The target was a post-transcriptional regulator from Pullulanibacillus, possibly a single domain of it.

Target sequence: MHTMDKPIVHGEWDKRLQDLKPFIESKLQEFRLLGLTHIKEKELWAFIKEKMEKEGKKQKKQEWHLYEVVGHIMSVSVNDYMNKIRLEMFQGEDLLTMTQELL

Starting nanobody, numbered sequentially along the chain: QVKLQQSGGGLVQPGGSLRLSCAASESDVTRLISGWYRQAPGNQRELVATIDMLGTTDYADSVKGRFTISRDNAKNTVYLQMNNLEPGDTAVYYCNLYAILEDGILRAYWGQGTQVTVSS

Computed backbone of the complex, before any changes:
Amino acid sequence: MHTMDKPIVHGEWDKRLQDLKPFIESKLQEFRLLGLTHIKEKELWAFIKEKMEKEGKKQKKQEWHLYEVVGHIMSVSVNDYMNKIRLEMFQGEDLLTMTQELL
Amino acid sequence: QVKLQQSGGGLVQPGGSLRLSCAASESDVTRLISGWYRQAPGNQRELVATIDMLGTTDYADSVKGRFTISRDNAKNTVYLQMNNLEPGDTAVYYCNLYAILEDGILRAYWGQGTQVTVSS
């Protein structure tokens, strides 16, 4: 259990992915139940990491307890995901969405 | 691939109403957010209204209270009801859809555009 008590260096959450995976999978099932039936685990986890990266930067946080990361995984919502996309739409210039608008 | 087919534009007098439709060709996708944009000659394309999969809507200030976005999930169609139209609403209107397909990739799709002209 010493590994479970060890803090996670900011940005290095993937080093503990095996410990986090059950929580990520649970959140994925929640998202799919709420209608995001095609979302993949990789996309969801990337979104959660993006939120933690911003939050840790705002707080100047260098290390994370495992329970803090689990807390972020469990608290993310479909609405949070929609808000990210809405912001990109109103800014009008997100490269991800622009590259899919070929036409 | 998803195709968006638009209908419902035309010529209308000031104060009139039009309803635009945007029908999606494919139902086996996760439809995240749909929107309506408009572009007048010489101007940049502007976002007019959005509706997300949770039913949350948002509007540009210039159309609030006059335009209503809605969706019929059974028909895979998004609508823009435009009331009390003004000459400044004259533009080509485009619908779009942000969706995730079976490969898990988020993509944006665009309709072909429809002209709305508000003129006496």

Every structure and binding effect described here is a computational prediction, not a measurement.

Round 1. Engineered into the starting design, D52N/L101Y greatly loosened predicted binding. In CDR2, the binder's D52 had lain against target M82 and formed a salt bridge with target R86, while L101 in CDR3 only grazed target H38. The variant could not be placed reliably. Neutral asparagine cannot form that salt bridge, a plausible cause, but the bulky tyrosine may also have contributed.

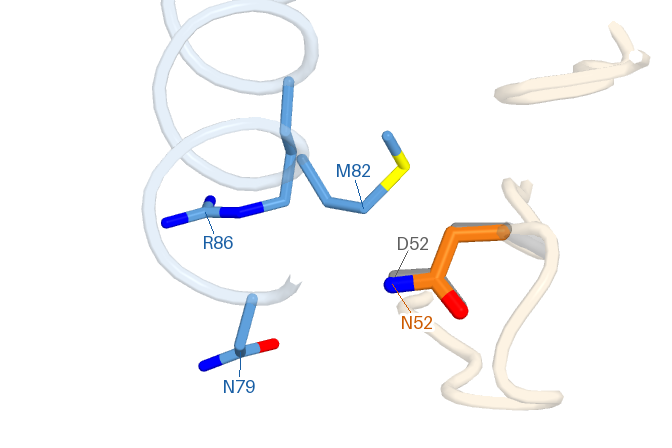
D52N beside target N79, M82 and R86, with the old side chain gray, the new one orange and target residues blue. Throughout, dashed lines are the polar contacts of just the one model drawn; some don't hold up in repeat predictions, and the text doesn't count them.

Round 2. Looked at Y98F, in CDR3. The predicted call was no real change in binding. Like tyrosine, phenylalanine rested on target I85 and M89, and it also reached target M98. The hydroxyl appeared dispensable on this nonpolar patch, but the starting design remained the incumbent.

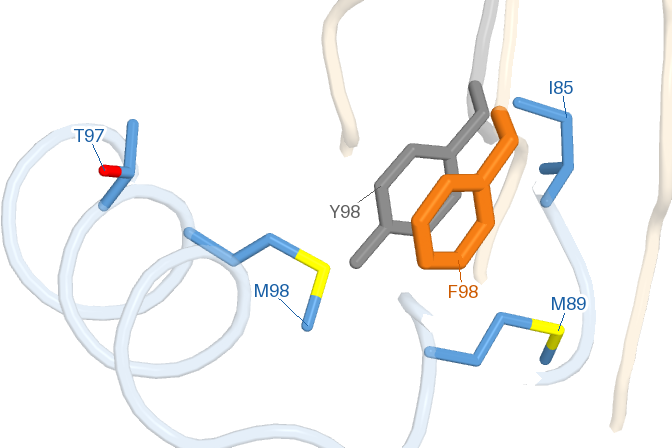
Y98F with target I85, M89, T97 and M98.

Round 3. Predicted affinity after T30V improved. In CDR1, the binder's T30 had packed against target L36 and H38 and hydrogen-bonded to target T37 and H38. Valine, similar in shape but nonpolar, kept the packing and lost the hydrogen bonds. Those bonds may not have repaid the cost of stripping water from the hydroxyl. The variant became the incumbent.

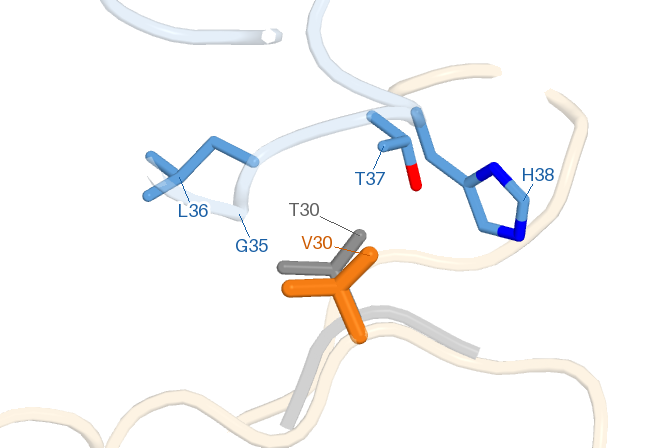
T30V beside target G35, L36, T37 and H38.

Round 4. What D28Q/A108L did to predicted binding, relative to the incumbent, was reduce it. In CDR1, D28 had only brushed target H38, and glutamine hydrogen-bonded to it through its backbone. In CDR3, A108 had lightly touched target E101, whereas leucine found no lasting partner. The larger side chains bought no new packing, though neither could be blamed individually.

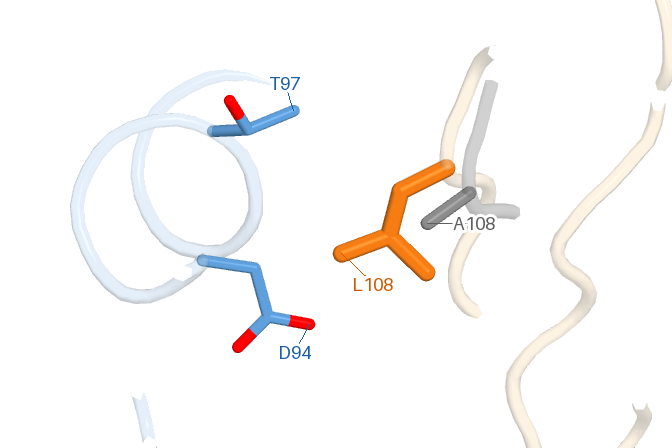
A108L with target D94 and T97.

Round 5. Introduced into the incumbent, D28L/D52F sharply weakened predicted binding, leaving no dependable pose. The binder's D28 had been marginal at target H38, but D52 had held target M82 and R86. Phenylalanine put a large uncharged ring where a carboxylate had paired with arginine. As in round 1, losing the salt bridge was a likely cause, confounded by a second mutation.

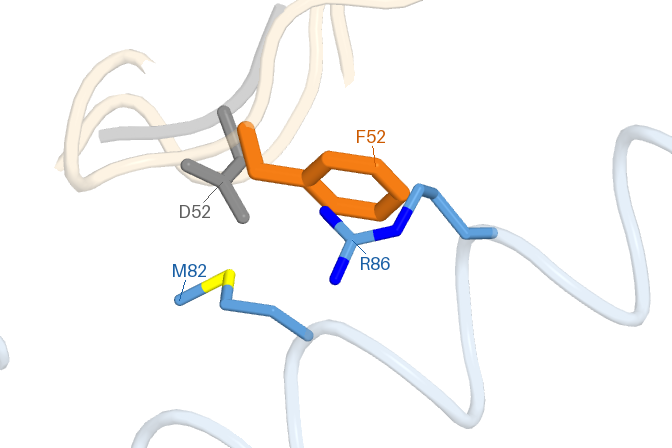
D52F overlaid on the earlier pose, with target M82 and R86.

Round 6. Tried V30L/L32F, both in CDR1, and the prediction was enhanced binding. F32 kept leucine's contacts with target L36, Y81, M82 and I85 and added H38 and L95, while residue 30 moved from target L36 and H38 to G35. The pose shifted: binder T50 traded target M89 for F90, binder D52 and T56 gained packing on target R86, and binder Y37 and M53 lost target M89 and G35, respectively. The ring probably filled the hydrophobic hollow better, although its effect was not isolated. Both mutations were carried forward.

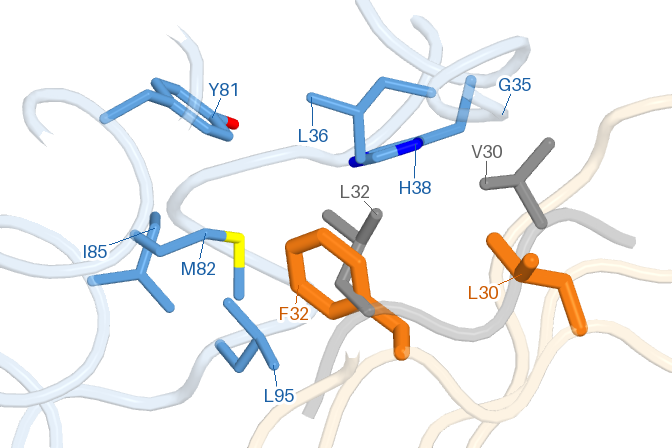
V30L/L32F among target G35, L36, H38, Y81, M82, I85 and L95.

Round 7. Modelled affinity after A108K fell steeply. The binder's A108 now sat against target L96, and with lysine no convincing complex emerged. A long, charged side chain may have been hard to accommodate where a methyl group had met a leucine.

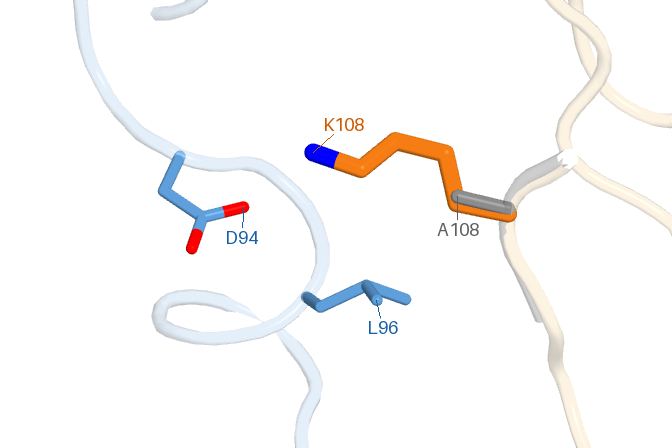
A108K superposed on the earlier pose, near target D94 and L96.

Round 8. What E102P did to computed binding was essentially nothing. Neither glutamate nor proline at this CDR3 position kept any contact with the target. The loop apparently tolerated losing a charge and gaining a backbone constraint here. The incumbent stayed.

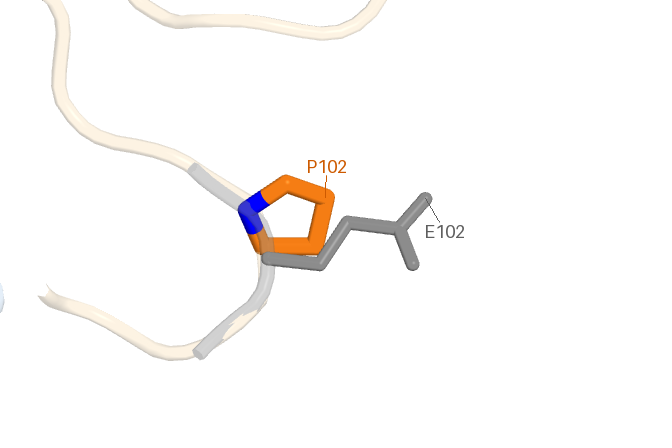
E102P, with no target residue close enough to draw.

Round 9. Built into the incumbent, I100M loosened predicted binding severely. In CDR3, I100 had packed against target L36 and H38, and the methionine variant had no trustworthy pose. Both residues are hydrophobic, so shape may have mattered: compact, branched isoleucine could brace the loop better than a flexible, unbranched chain.

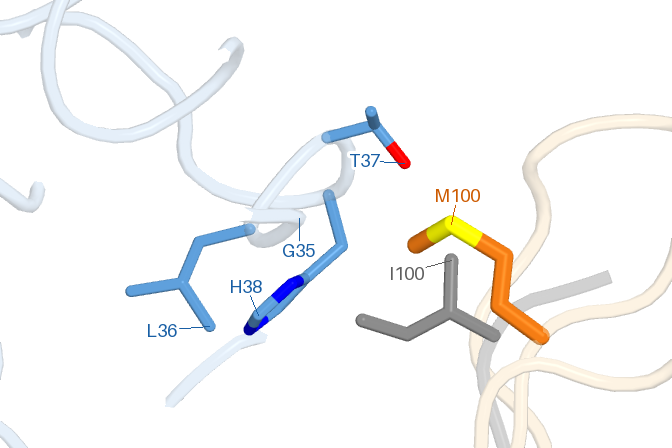
I100M laid onto the earlier pose, with target G35, L36, T37 and H38.

Round 10. Looked at I100M/A108K together. The predicted call was much reduced binding. In a shifted pose, binder M100 kept target H38 but lost L36, and K108 lacked alanine's contact with target L96. Binder F32 lost target H38 and L95, and framework L47 lost target M89. New contacts from binder L30 to target L36 and H38, and from binder I33 to target R86, evidently did not compensate. Neither mutation rescued the other.

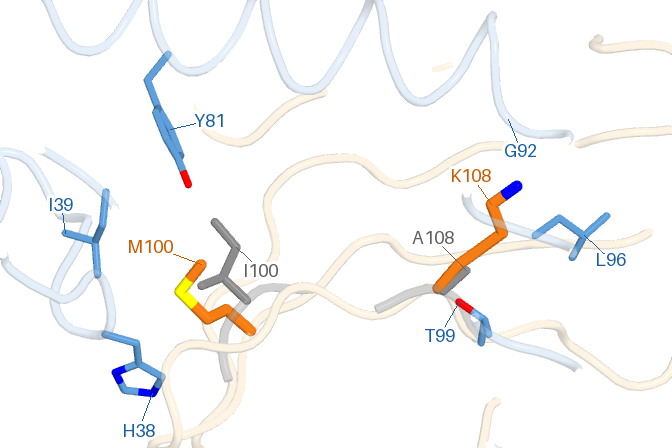
I100M/A108K with the old binder laid onto the new pose, near target H38, I39, Y81, G92, L96 and T99.

Round 11. Expected affinity after M53L was about unchanged. In CDR2, methionine had touched target L36 and M82. Leucine kept only M82, and binder I33 lost target I85. A shorter hydrophobic residue seemed adequate here, but the incumbent kept M53.

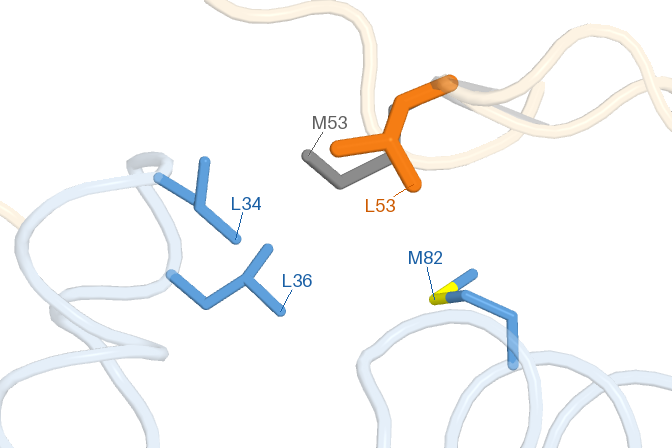
M53L beside target L34, L36 and M82.

Round 12. What T56Y did to predicted binding was reduce it drastically. In CDR2, T56 had rested against target R86, and the tyrosine variant could not be positioned with confidence. Aromatic rings can stack on arginine, but this one may have crowded the salt bridges around it.

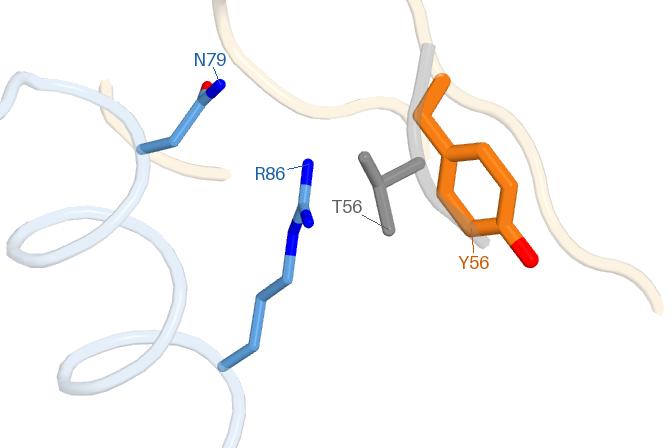
T56Y near target N79 and R86.

Round 13. Engineered into the incumbent, L30V/I105T tightened predicted binding. Binder L30 had packed against target G35, which valine only skimmed, and CDR3 residue 105 had no stable target contact before or after. Binder L106 gained target T99, while binder G104 lost a backbone hydrogen bond to target H38. CDR3 may have settled differently, but the contacts did not clearly explain the gain or assign it to either mutation. This became the incumbent.

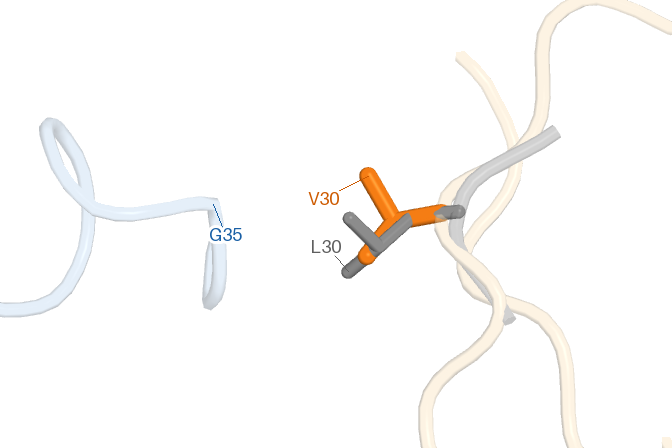
L30V next to target G35.

Round 14. Tried L101Y on its own, and the prediction was far weaker binding, with no reliable pose. The binder's L101 had merely grazed target T37, so lost contacts explained little, and an effect on CDR3 shape was possible. This also meant that the round 1 result could not safely be pinned on D52N.

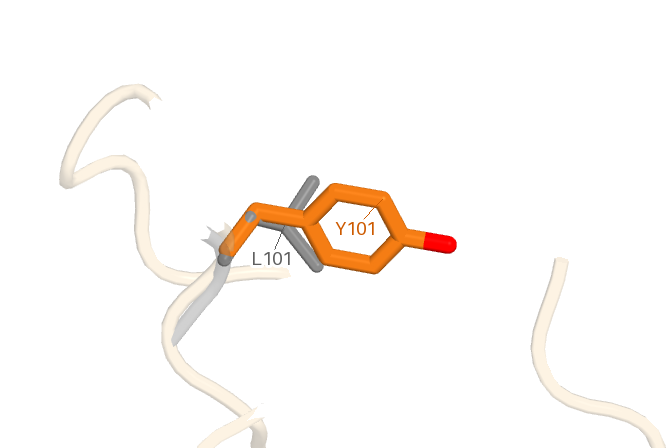
L101Y overlaid on the earlier pose, with no target residue near enough to draw.

Round 15. Computed affinity after L54V dropped sharply. In CDR2, L54 had packed against target V78, N79 and M82, and the valine variant gave no credible complex. Valine is shorter and branches closer to the backbone, so it probably could not reach across this helical patch.

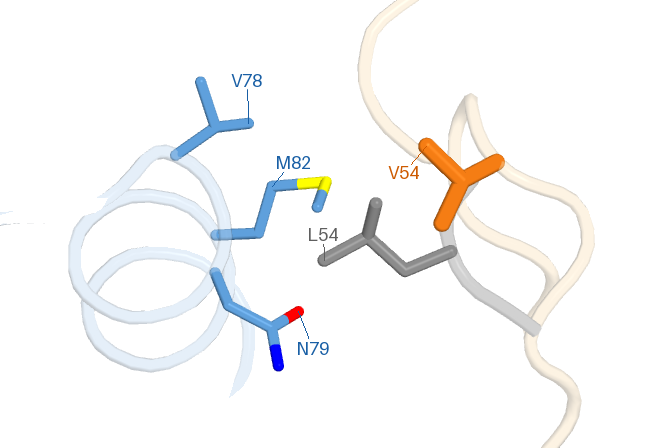
L54V with target V78, N79 and M82.

Round 16. What V30T/I100M did to predicted binding was reduce it. Binder T30 brushed target G35, as valine had, and also T37 and H38, without its original hydrogen bonds. M100 kept isoleucine's contacts with target L36 and H38. Binder M53 gained target G35, but binder I33 and L106 lost target I85 and L96, respectively. The result agreed with the earlier preferences for V30 and I100, without separating them.

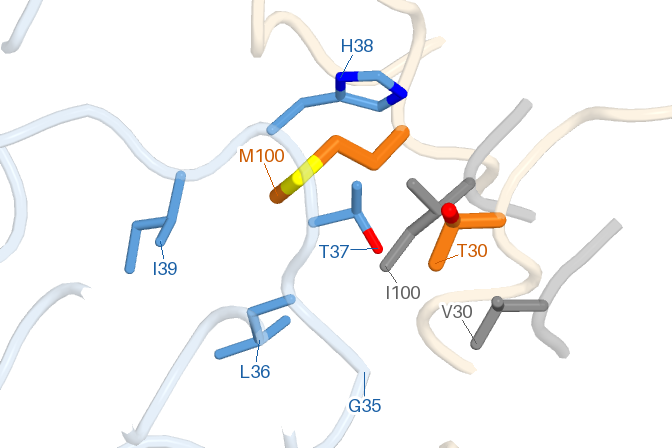
V30T/I100M with target G35, L36, T37, H38 and I39.

Round 17. Placed in the incumbent, D58N greatly loosened predicted binding. In CDR2, D58 had packed against target R86 and F90 and formed a salt bridge with R86. The variant adopted a different pose, with asparagine only just reaching target E101. Since the two side chains are nearly the same size, the negative charge was probably what mattered.

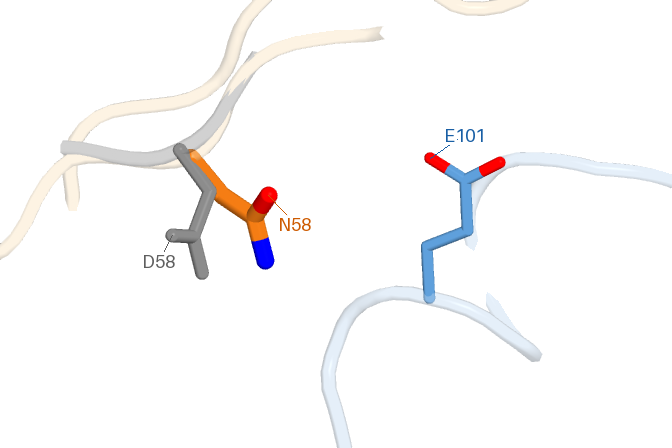
D58N near target E101, with the old binder laid onto the new pose.

The best design was the round 13 incumbent, which differed from the start by T30V/L32F/I105T. It was predicted to bind far better, with a confidently modelled interface.

Final sequence: QVKLQQSGGGLVQPGGSLRLSCAASESDVVRFISGWYRQAPGNQRELVATIDMLGTTDYADSVKGRFTISRDNAKNTVYLQMNNLEPGDTAVYYCNLYAILEDGTLRAYWGQGTQVTVSS

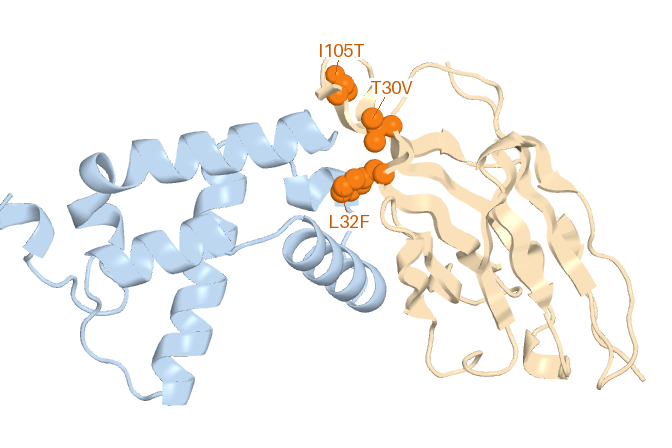
The final complex, with the target pale blue, the binder pale orange and side chains that differ from the start as orange spheres.

Overall, the predictions favored close hydrophobic packing alongside an acidic clamp on target R86. The best design placed aromatic F32 against target L36, H38, Y81, M82, I85 and L95, with I33 on target M82, I85 and M89. Around these, the favored binder residues were a leucine at 54 for target V78, N79 and M82, methionine or leucine at 53, a branched isoleucine at 100 for target L36 and H38, and tyrosine or phenylalanine at 98 near target M89. Binder L47 and T50 covered target F90, and L106 reached target H38, L95, L96 and T99. At binder position 30, valine was preferred to threonine.

For target R86, the predictions favored aspartates at binder positions 52 and 58, with the cleaner evidence at 58, and a small residue at 56. They argued against neutralizing those aspartates, shortening L54, replacing I100 with methionine, putting tyrosine at 56 or 101, or exchanging A108 for lysine.